Student: The target is the molybdopterin synthase sulfur carrier subunit from Gammaproteobacteria: MRKRAGKAETGVHKDNSITILFFAKLRDELGVAEYQMAVDDELQSISDVKERLVSQGVQWQNSLADSGVMCAVNQEMVADDAKVKSGDEVAFFPPVTGG

The starting binder is a nanobody, numbered sequentially along its chain: QVQLVESGGGSVQAGGSLRLSCAASGNLPDIYVAGWFRQAPGKEREGVAALITEYGITYYADSVKGRFTVSLDNAKNTVYLQMNSLKPEDTALYYCAAALRVTYETLLKAEPVDYWGQGTQVTVSA

Here is the predicted structure of the unmutated complex.
């Protein structure tokens, strides 16, 4: 009897996608807390993720174009050129107070 | 007035572990980022680890990634630094730091820090 992998750091994502989370005012403005995005050859970085999101319309563009919006991959903060891969969790959130 | 008090420093042999604590007290504003800096003799103070308090999102200096873990206990207003697999190069005075705002570019930089602790010494012998 073969066992499937029991100790992978993350599960294998069968749908070849990333999960995108929106926090605080971004969640409220977009009306979405979680968004699934399919991974393909052209989706390589956070910049690519942002481009696809903003292409959905002006609401997305307005919320995500703010220069203060920050990003994390798998709960670690990253820059826009950070790479993404299938199974990653990407979060967008605003800078703190006063902004 | 915010006061940050570090504890948990000490001496340990290479390969060992220590856990630093930083208790916050006083008239606490909404701290957005809590973290740790360190300063070895003859070197500039450097950022070690940061945590966005509301989301639990972390960031680490490359030199400690995979060995150190920053965490927060909101009920105790205390941030921790778990230091594993310690190396002599980790020997330094470790400072707790808190900031009300930060950007990605300033996350491990001293400039946005609003509150500093007094520091706790960590010494790692070969």
């Amino acid at each position: 009897m073969r066992k499937r992998a029991g100790k992978a750091e993350t599960g294998v994502h069968k749908d070849n996608s990333i999960t995108i989370l929106f926090f605080a005012k971004l969640r409220d403005e977009l009306g979405v807390a979680e968004y699934q995005m399919a991974v393909d050859d052209e989706l390589q970085s956070i910049s690519d993720v942002k481009e696809r999101l903003v292409s959905q319309g002006v609401q997305w563009q307005n919320s995500l174009a703010d220069s203060g919006v920050m990003c994390a991959v798998n709960q670690e903060m990253v820059a826009d050129d950070a790479k993404v891969k299938s199974g990653d969790e990407v979060a967008f959130f605003p800078p703190v107070t006063g902004g | 007035q915010v006061q940050l008090v570090e504890s948990g420093g000490g001496s340990v042999q290479a390969g060992g572990s220590l856990r630093l604590s930083c208790a916050a007290s006083g008239n606490l504003p909404d701290i957005y980022v809590a973290g740790w800096f360190r300063q070895a003799p003859g070197k500039e103070r450097e950022g070690v680890a940061a945590l966005i308090t509301e989301y639990g999102i972390t960031y680490y200096a490359d030199s400690v990634k995979g060995r150190f873990t920053v965490s927060l206990d909101n009920a105790k207003n205390t941030v921790y630094l778990q230091m594993n697999s310690l190396k002599p190069e980790d020997t330094a005075l470790y400072y707790c730091a808190a900031a009300l705002r930060v950007t990605y570019e300033t996350l491990l930089k001293a400039e946005p820090v609003d509150y500093w602790g007094q520091g706790t010494q960590v010494t790692v012998s070969a």

Where do they meet?

Tutor: The site spans target strand residues Phe23, Met70, Ala72, Ala91 and Phe93, and loop residues Ala24, Gln75 to Ala79, and Pro95 to Gly98. In the binder's CDR2, Tyr55 lies against the two phenylalanines, Ile57 against target Ala72, Gln75, Met77 and Phe93, and Thr58 hydrogen-bonds with the target backbone. From CDR3, Tyr104 and Leu107 touch target Met77. CDR1's Tyr32 meets target Val96, and framework Lys65 forms a salt bridge with target Glu76. All structures and binding changes here are computed predictions, not observations.

Student: What happens with Tyr55Ser in CDR2 and Leu100Arg in CDR3?

Tutor: That candidate is far inferior to the start by the score. Tyr55 covers target Phe23 and Phe93, and Leu100 grazes target Val96; with the replacements, no reliable pose emerges. Serine may be too small to cover those rings, or arginine may be poorly accommodated.

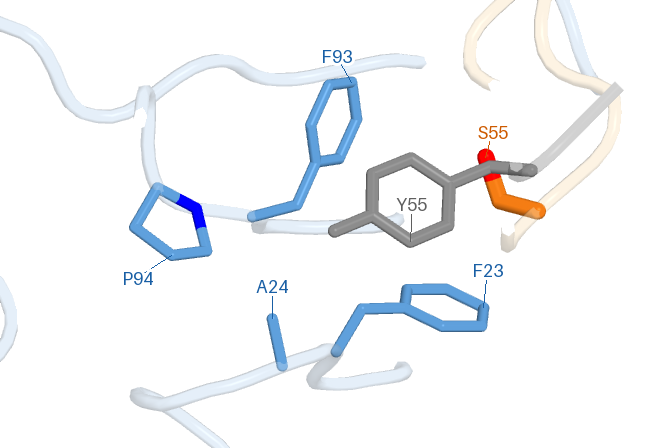
Tyr55Ser, with the old side chain gray, the new one orange, and target residues including Phe23 and Phe93 blue. In every panel, a dashed line is a polar contact in that particular model; only those that persist from model to model count as bonds in the text.

Student: And Tyr55Glu with Leu100Phe?

Tutor: It is about level with the start, which stays. Glu55 keeps target Phe23 but loses Phe93, while Phe100 makes a backbone hydrogen bond with target Gly98. Binder Pro29 also gains target Gly98, and Val33 and Ile52 gain target Val96. These gains may offset the lost aromatic contact.

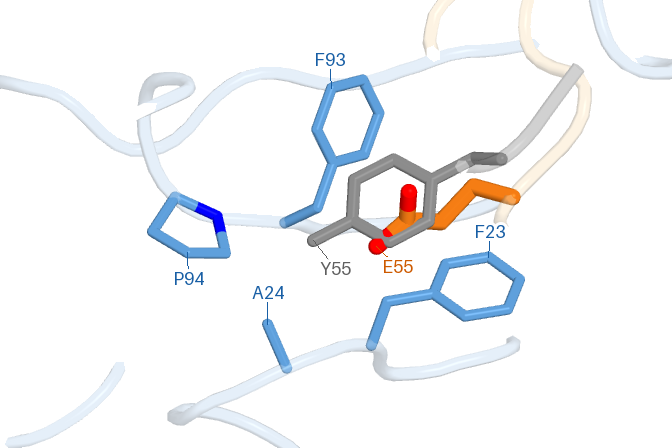
Tyr55Glu beside target Phe23 and Phe93.

Student: What about Ile57Gln with Val102Trp in CDR3?

Tutor: By the score it is far inferior, and the binder cannot be placed with confidence. Glutamine puts a polar amide where isoleucine meets a largely hydrophobic patch. Tryptophan adds bulk where Val102 only brushes target Met70, Pro95 and Val96. Either could be responsible.

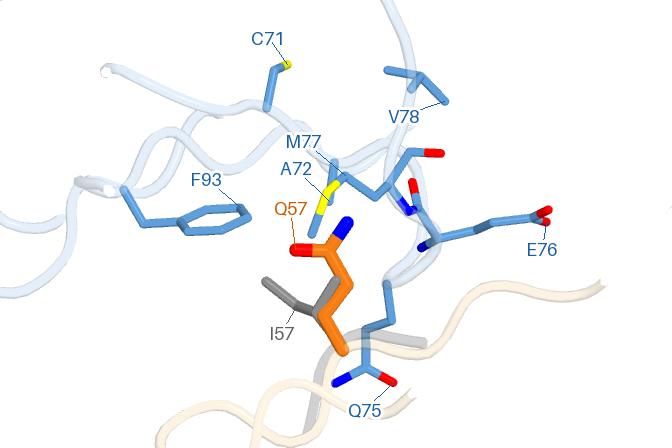
Ile57Gln laid onto the earlier pose, with target Ala72, Met77 and Phe93.

Student: How does Gly56Asn in CDR2 fare?

Tutor: It is superior by the score and becomes the best design so far. Asparagine adds a polar side chain and restricts the backbone more than glycine does. Both only skim target Gln75 here, so the contacts don't explain the gain.

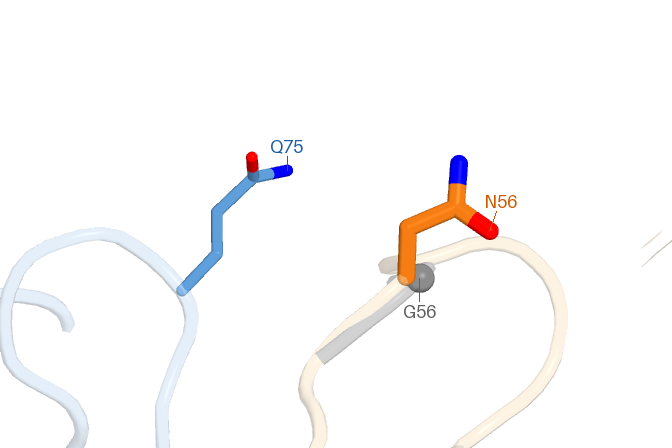
Gly56Asn near target Gln75.

Student: Keeping Asn56, what do Tyr59Phe in CDR2 and Leu107His do?

Tutor: They make a far inferior candidate, with no dependable pose. Both original residues rest on target Met77. Phenylalanine drops a hydroxyl, and histidine brings a polar ring to a greasy contact. The latter seems the likelier problem, but the pair doesn't separate them.

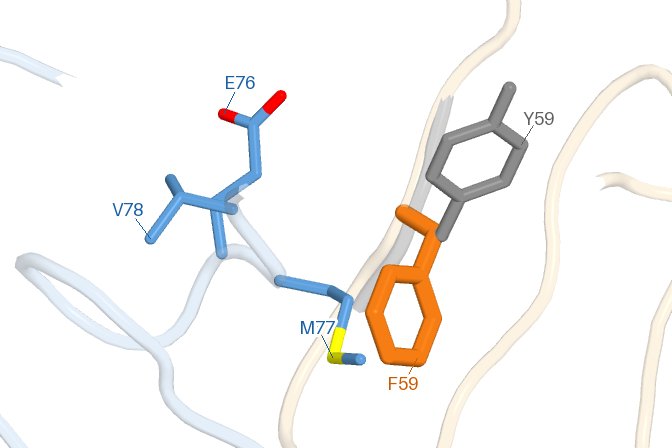
Tyr59Phe overlaid on the earlier pose, with target Glu76, Met77 and Val78.

Student: And Ile57Thr with Thr58Tyr?

Tutor: Far inferior by the score, with the placement uncertain. In the best design so far, Ile57 sits against target Phe23, Ala72, Met77 and Phe93, while Thr58 pairs backbones with target Gln75 and Met77. Threonine offers less hydrophobic surface at 57, and tyrosine may crowd the pairing at 58.

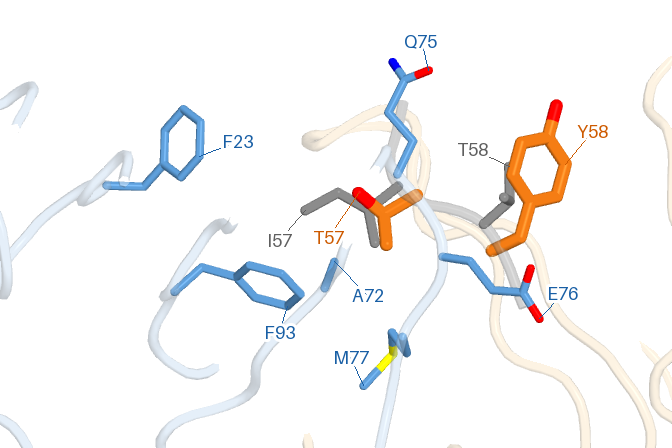
Ile57Thr and Thr58Tyr with target Phe23, Gln75, Met77 and Phe93.

Student: What does Pro29Asn do in CDR1?

Tutor: The score is essentially unchanged, so proline stays. Asparagine gives up proline's contact with target Gly98, while binder Arg101 settles against target Val96, perhaps an even trade.

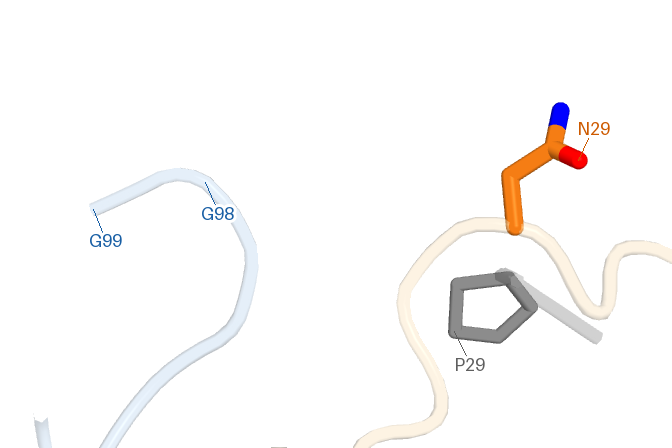
Pro29Asn near target Gly98 and Gly99.

Student: How about Ile57Asp with Tyr59Trp?

Tutor: This pair is far inferior and yields no trustworthy pose. Aspartate would bury a charge in isoleucine's hydrophobic patch, which is usually costly. Tryptophan may also fit target Met77 less well than tyrosine does.

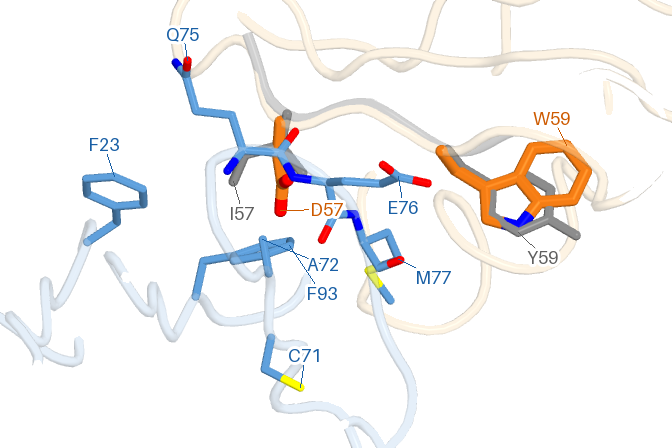
Ile57Asp and Tyr59Trp laid onto the earlier pose, with target Phe23, Ala72, Met77 and Phe93.

Student: And Ile57Ser with Tyr59Gln?

Tutor: Also far inferior by the score, again without a reliable pose. Both replacements are smaller and more polar, so they probably remove much of the hydrophobic cover over target Met77 and Phe93.

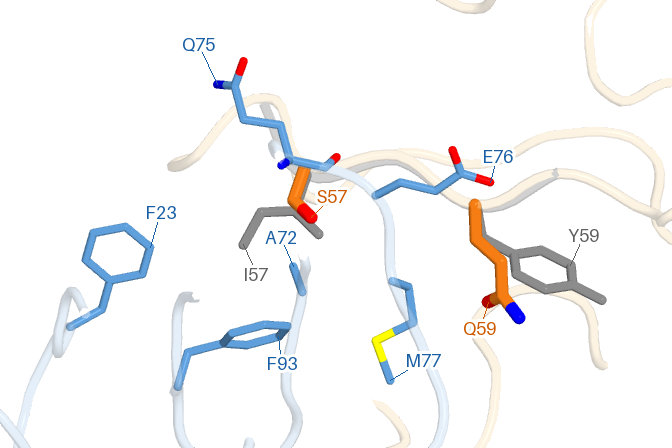
Ile57Ser and Tyr59Gln overlaid on the earlier pose, with target Ala72, Met77 and Phe93.

Student: What comes of Pro29Asp with Arg101Leu in CDR3?

Tutor: An inferior candidate. Asp29 loses proline's contact with target Gly98. Arg101 lightly touches target Val96 and Gly98, whereas leucine brushes only the valine. Since Pro29Asn loses the same proline contact at no clear cost, the added negative charge or the missing arginine may matter more.

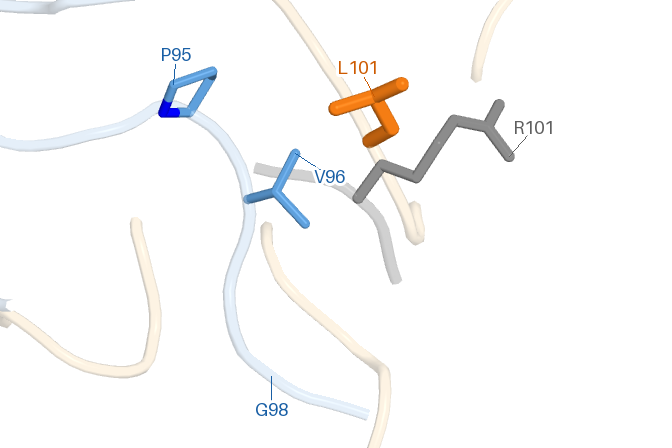
Arg101Leu near target Pro95, Val96 and Gly98.

Student: What about Ile31Val in CDR1?

Tutor: It scores about the same and isn't kept. Isoleucine rests on target Val96, while the shorter valine just reaches target Val96 and Gly98. Close packing here seems to contribute little.

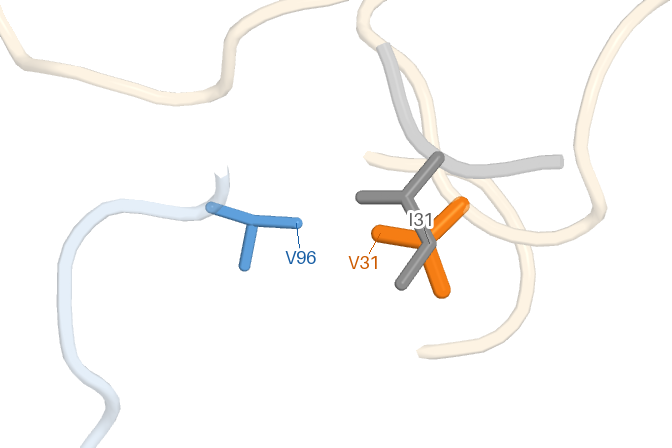
Ile31Val beside target Val96.

Student: And Thr58Glu alone?

Tutor: That replacement is far inferior by the score, leaving no convincing pose. Besides pairing backbones, Thr58 makes a further hydrogen bond to the backbone of target Gln75. Glutamate lacks threonine's hydroxyl and the branching that favors an extended chain, so it may undo this arrangement.

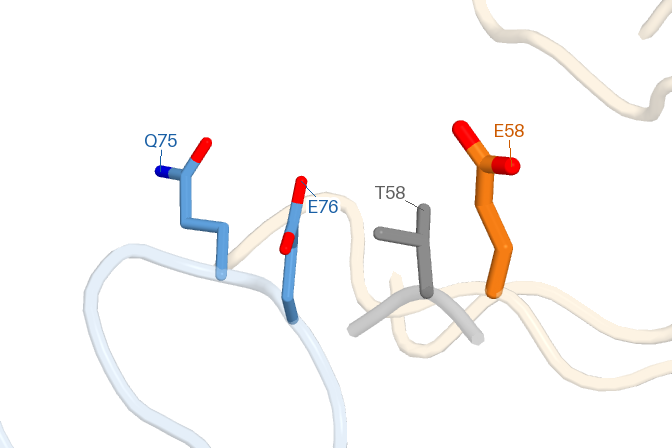
Thr58Glu beside target Gln75 and Glu76.

Student: How does Leu107Gln compare?

Tutor: It is inferior by the score. Leucine lies on target Met77, but glutamine only grazes target Val96 and Thr97 in a shifted pose. Binder Tyr104 also leaves target Met77, and Thr58 loses its extra bond to target Gln75. A hydrophobic residue at 107 apparently helps seat the binder, which fits the histidine candidate too.

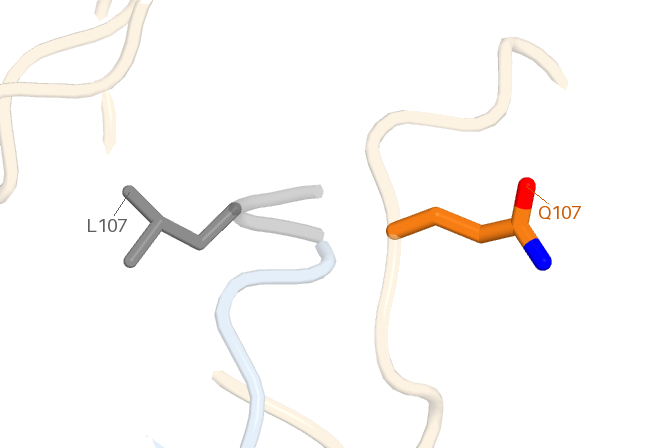
Leu107Gln, with the old binder laid onto the new pose.

Student: What about Thr58Asp?

Tutor: Far inferior, with no secure placement. Aspartate is closer to threonine in size, so glutamate's length alone is an unlikely explanation. Both acids may disturb the bonds to target Gln75 and Met77, and both could be repelled by target Glu76.

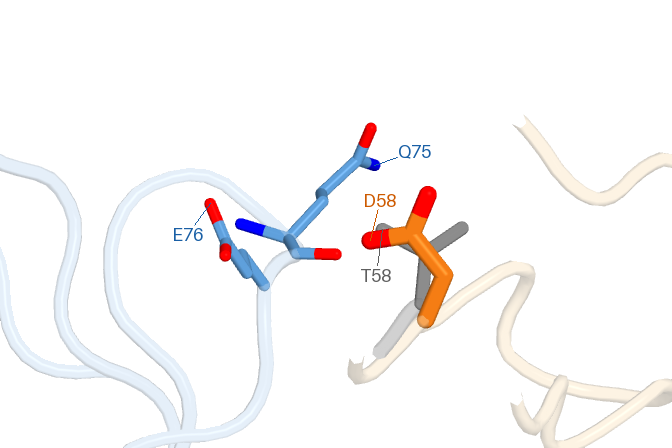
Thr58Asp beside target Gln75 and Glu76.

Student: And Ala34Gly in CDR1?

Tutor: By the score this candidate is superior, so Gly34 joins Asn56 in the best design so far. Neither alanine nor glycine has a lasting target contact, but binder Val33 and Ile52 now press against target Val96. Removing the methyl group may let neighboring residues settle closer.

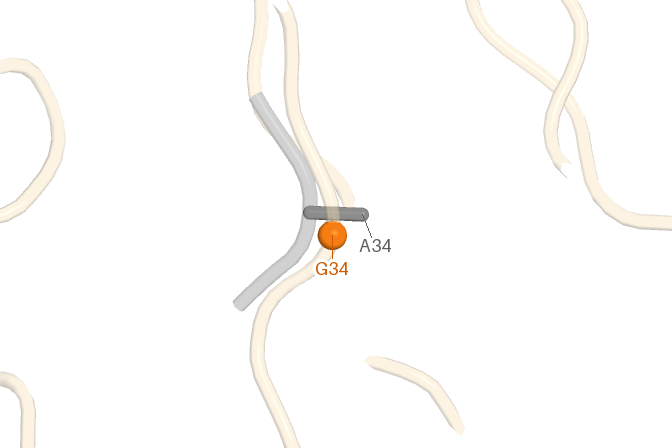
Ala34Gly, with no target residue near enough to draw.

Student: What does Tyr104Phe do?

Tutor: It roughly ties, and tyrosine stays. Either ring lies against target Met70, Met77, Val78 and Ala79, suggesting that the hydroxyl adds little.

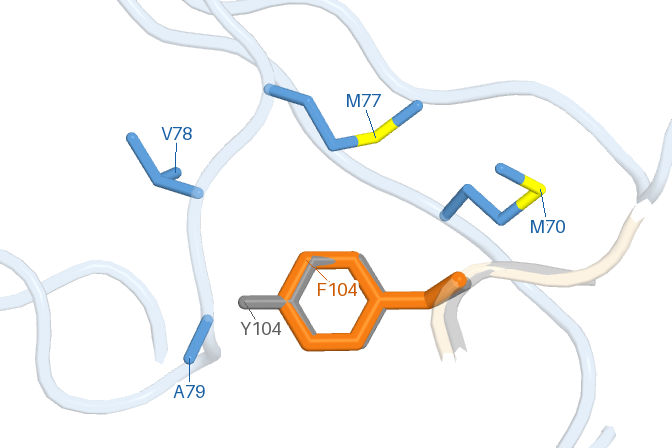
Tyr104Phe with target Met70, Met77, Val78 and Ala79.

Student: How about Ile57Tyr with Thr58Met?

Tutor: The result is far inferior by the score, and the pose is unresolved. Tyrosine may be too large for isoleucine's place among target Ala72, Gln75, Met77 and Phe93. Methionine, like every other replacement at 58, lacks threonine's short, branched, hydrogen-bonding side chain.

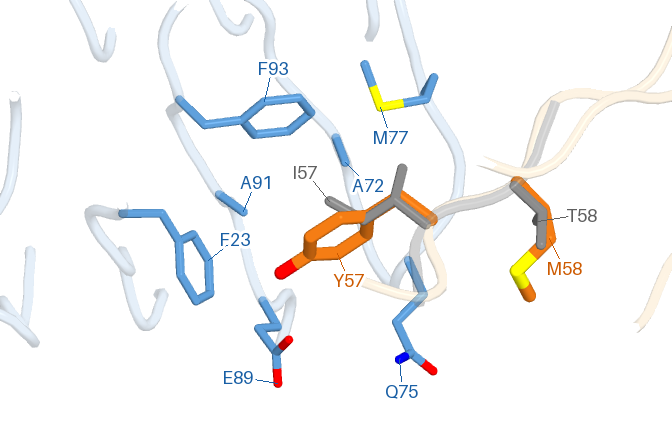
Ile57Tyr and Thr58Met with target Ala72, Gln75, Met77 and Phe93.

Student: And Arg101Val?

Tutor: It is inferior. In the best design so far, Arg101 leans on target Thr97, while valine only skims target Val96 and Thr97. Binder Val33 and Ile52 lose target Val96, although Val102 gains it and Pro29 gains target Gly99. Arginine's reach may help organize this region, consistent with the leucine candidate.

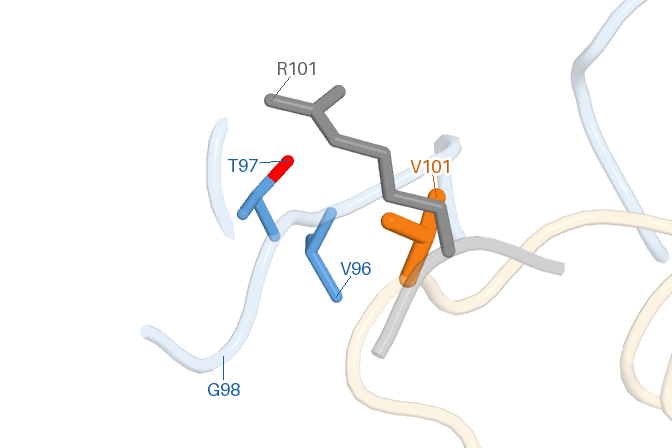
Arg101Val near target Val96, Thr97 and Gly98.

Student: What about Leu107Ile with Pro112Phe, both in CDR3?

Tutor: Together they are superior by the score, and both are kept. Isoleucine preserves leucine's hydrophobic contact with target Met77, and binder Ile57 regains target Phe23. Neither residue at 112 touches the target consistently. A subtle reshaping of the loop is plausible, but neither replacement can take the credit alone.

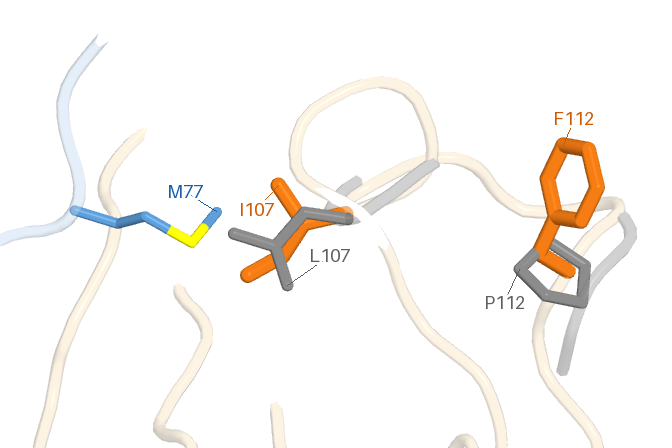
Leu107Ile and Pro112Phe with target Met77.

Student: Which design is best overall?

Tutor: The one carrying Ala34Gly, Gly56Asn, Leu107Ile and Pro112Phe. It is far superior to the start by the score, and its interface is predicted with confidence. Its sequence is: QVQLVESGGGSVQAGGSLRLSCAASGNLPDIYVGGWFRQAPGKEREGVAALITEYNITYYADSVKGRFTVSLDNAKNTVYLQMNSLKPEDTALYYCAAALRVTYETILKAEFVDYWGQGTQVTVSA

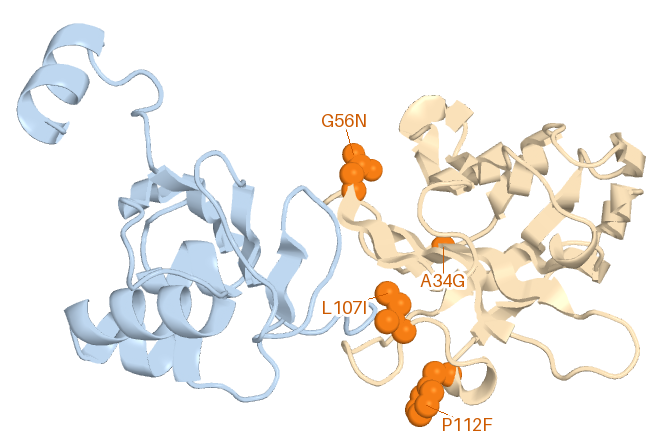
The final complex, with the target pale blue, the binder pale orange, and side chains that differ from the start as orange spheres.

Student: So what does this target want from a binder?

Tutor: The predictions favor a CDR2 that pairs backbones with target Gln75 and Met77 while covering the hydrophobic patch beside them. That means threonine at 58 and isoleucine at 57, although 57 is only ever changed alongside another position. They are flanked by Tyr55 on target Phe23 and Phe93, Tyr59 on target Met77, and Asn56, which ends up making a backbone hydrogen bond to target Gln75. Lys65 keeps its salt bridge with target Glu76.

In CDR3, they favor an aromatic ring at 104 and a branched hydrophobic residue at 107, both on target Met77, plus arginine at 101 against target Thr97. The final model also bonds the backbones of Leu100 and Val102 to target Gly98 and Val96. Glycine at 34 seems to help indirectly, while 29 and 31 tolerate some change.

For predicted binding, avoid acids at 58, polar residues at 107 and shorter hydrophobic residues at 101. On the less direct evidence of paired replacements, also avoid polar, charged or bulky residues at 57 and large ones at 58.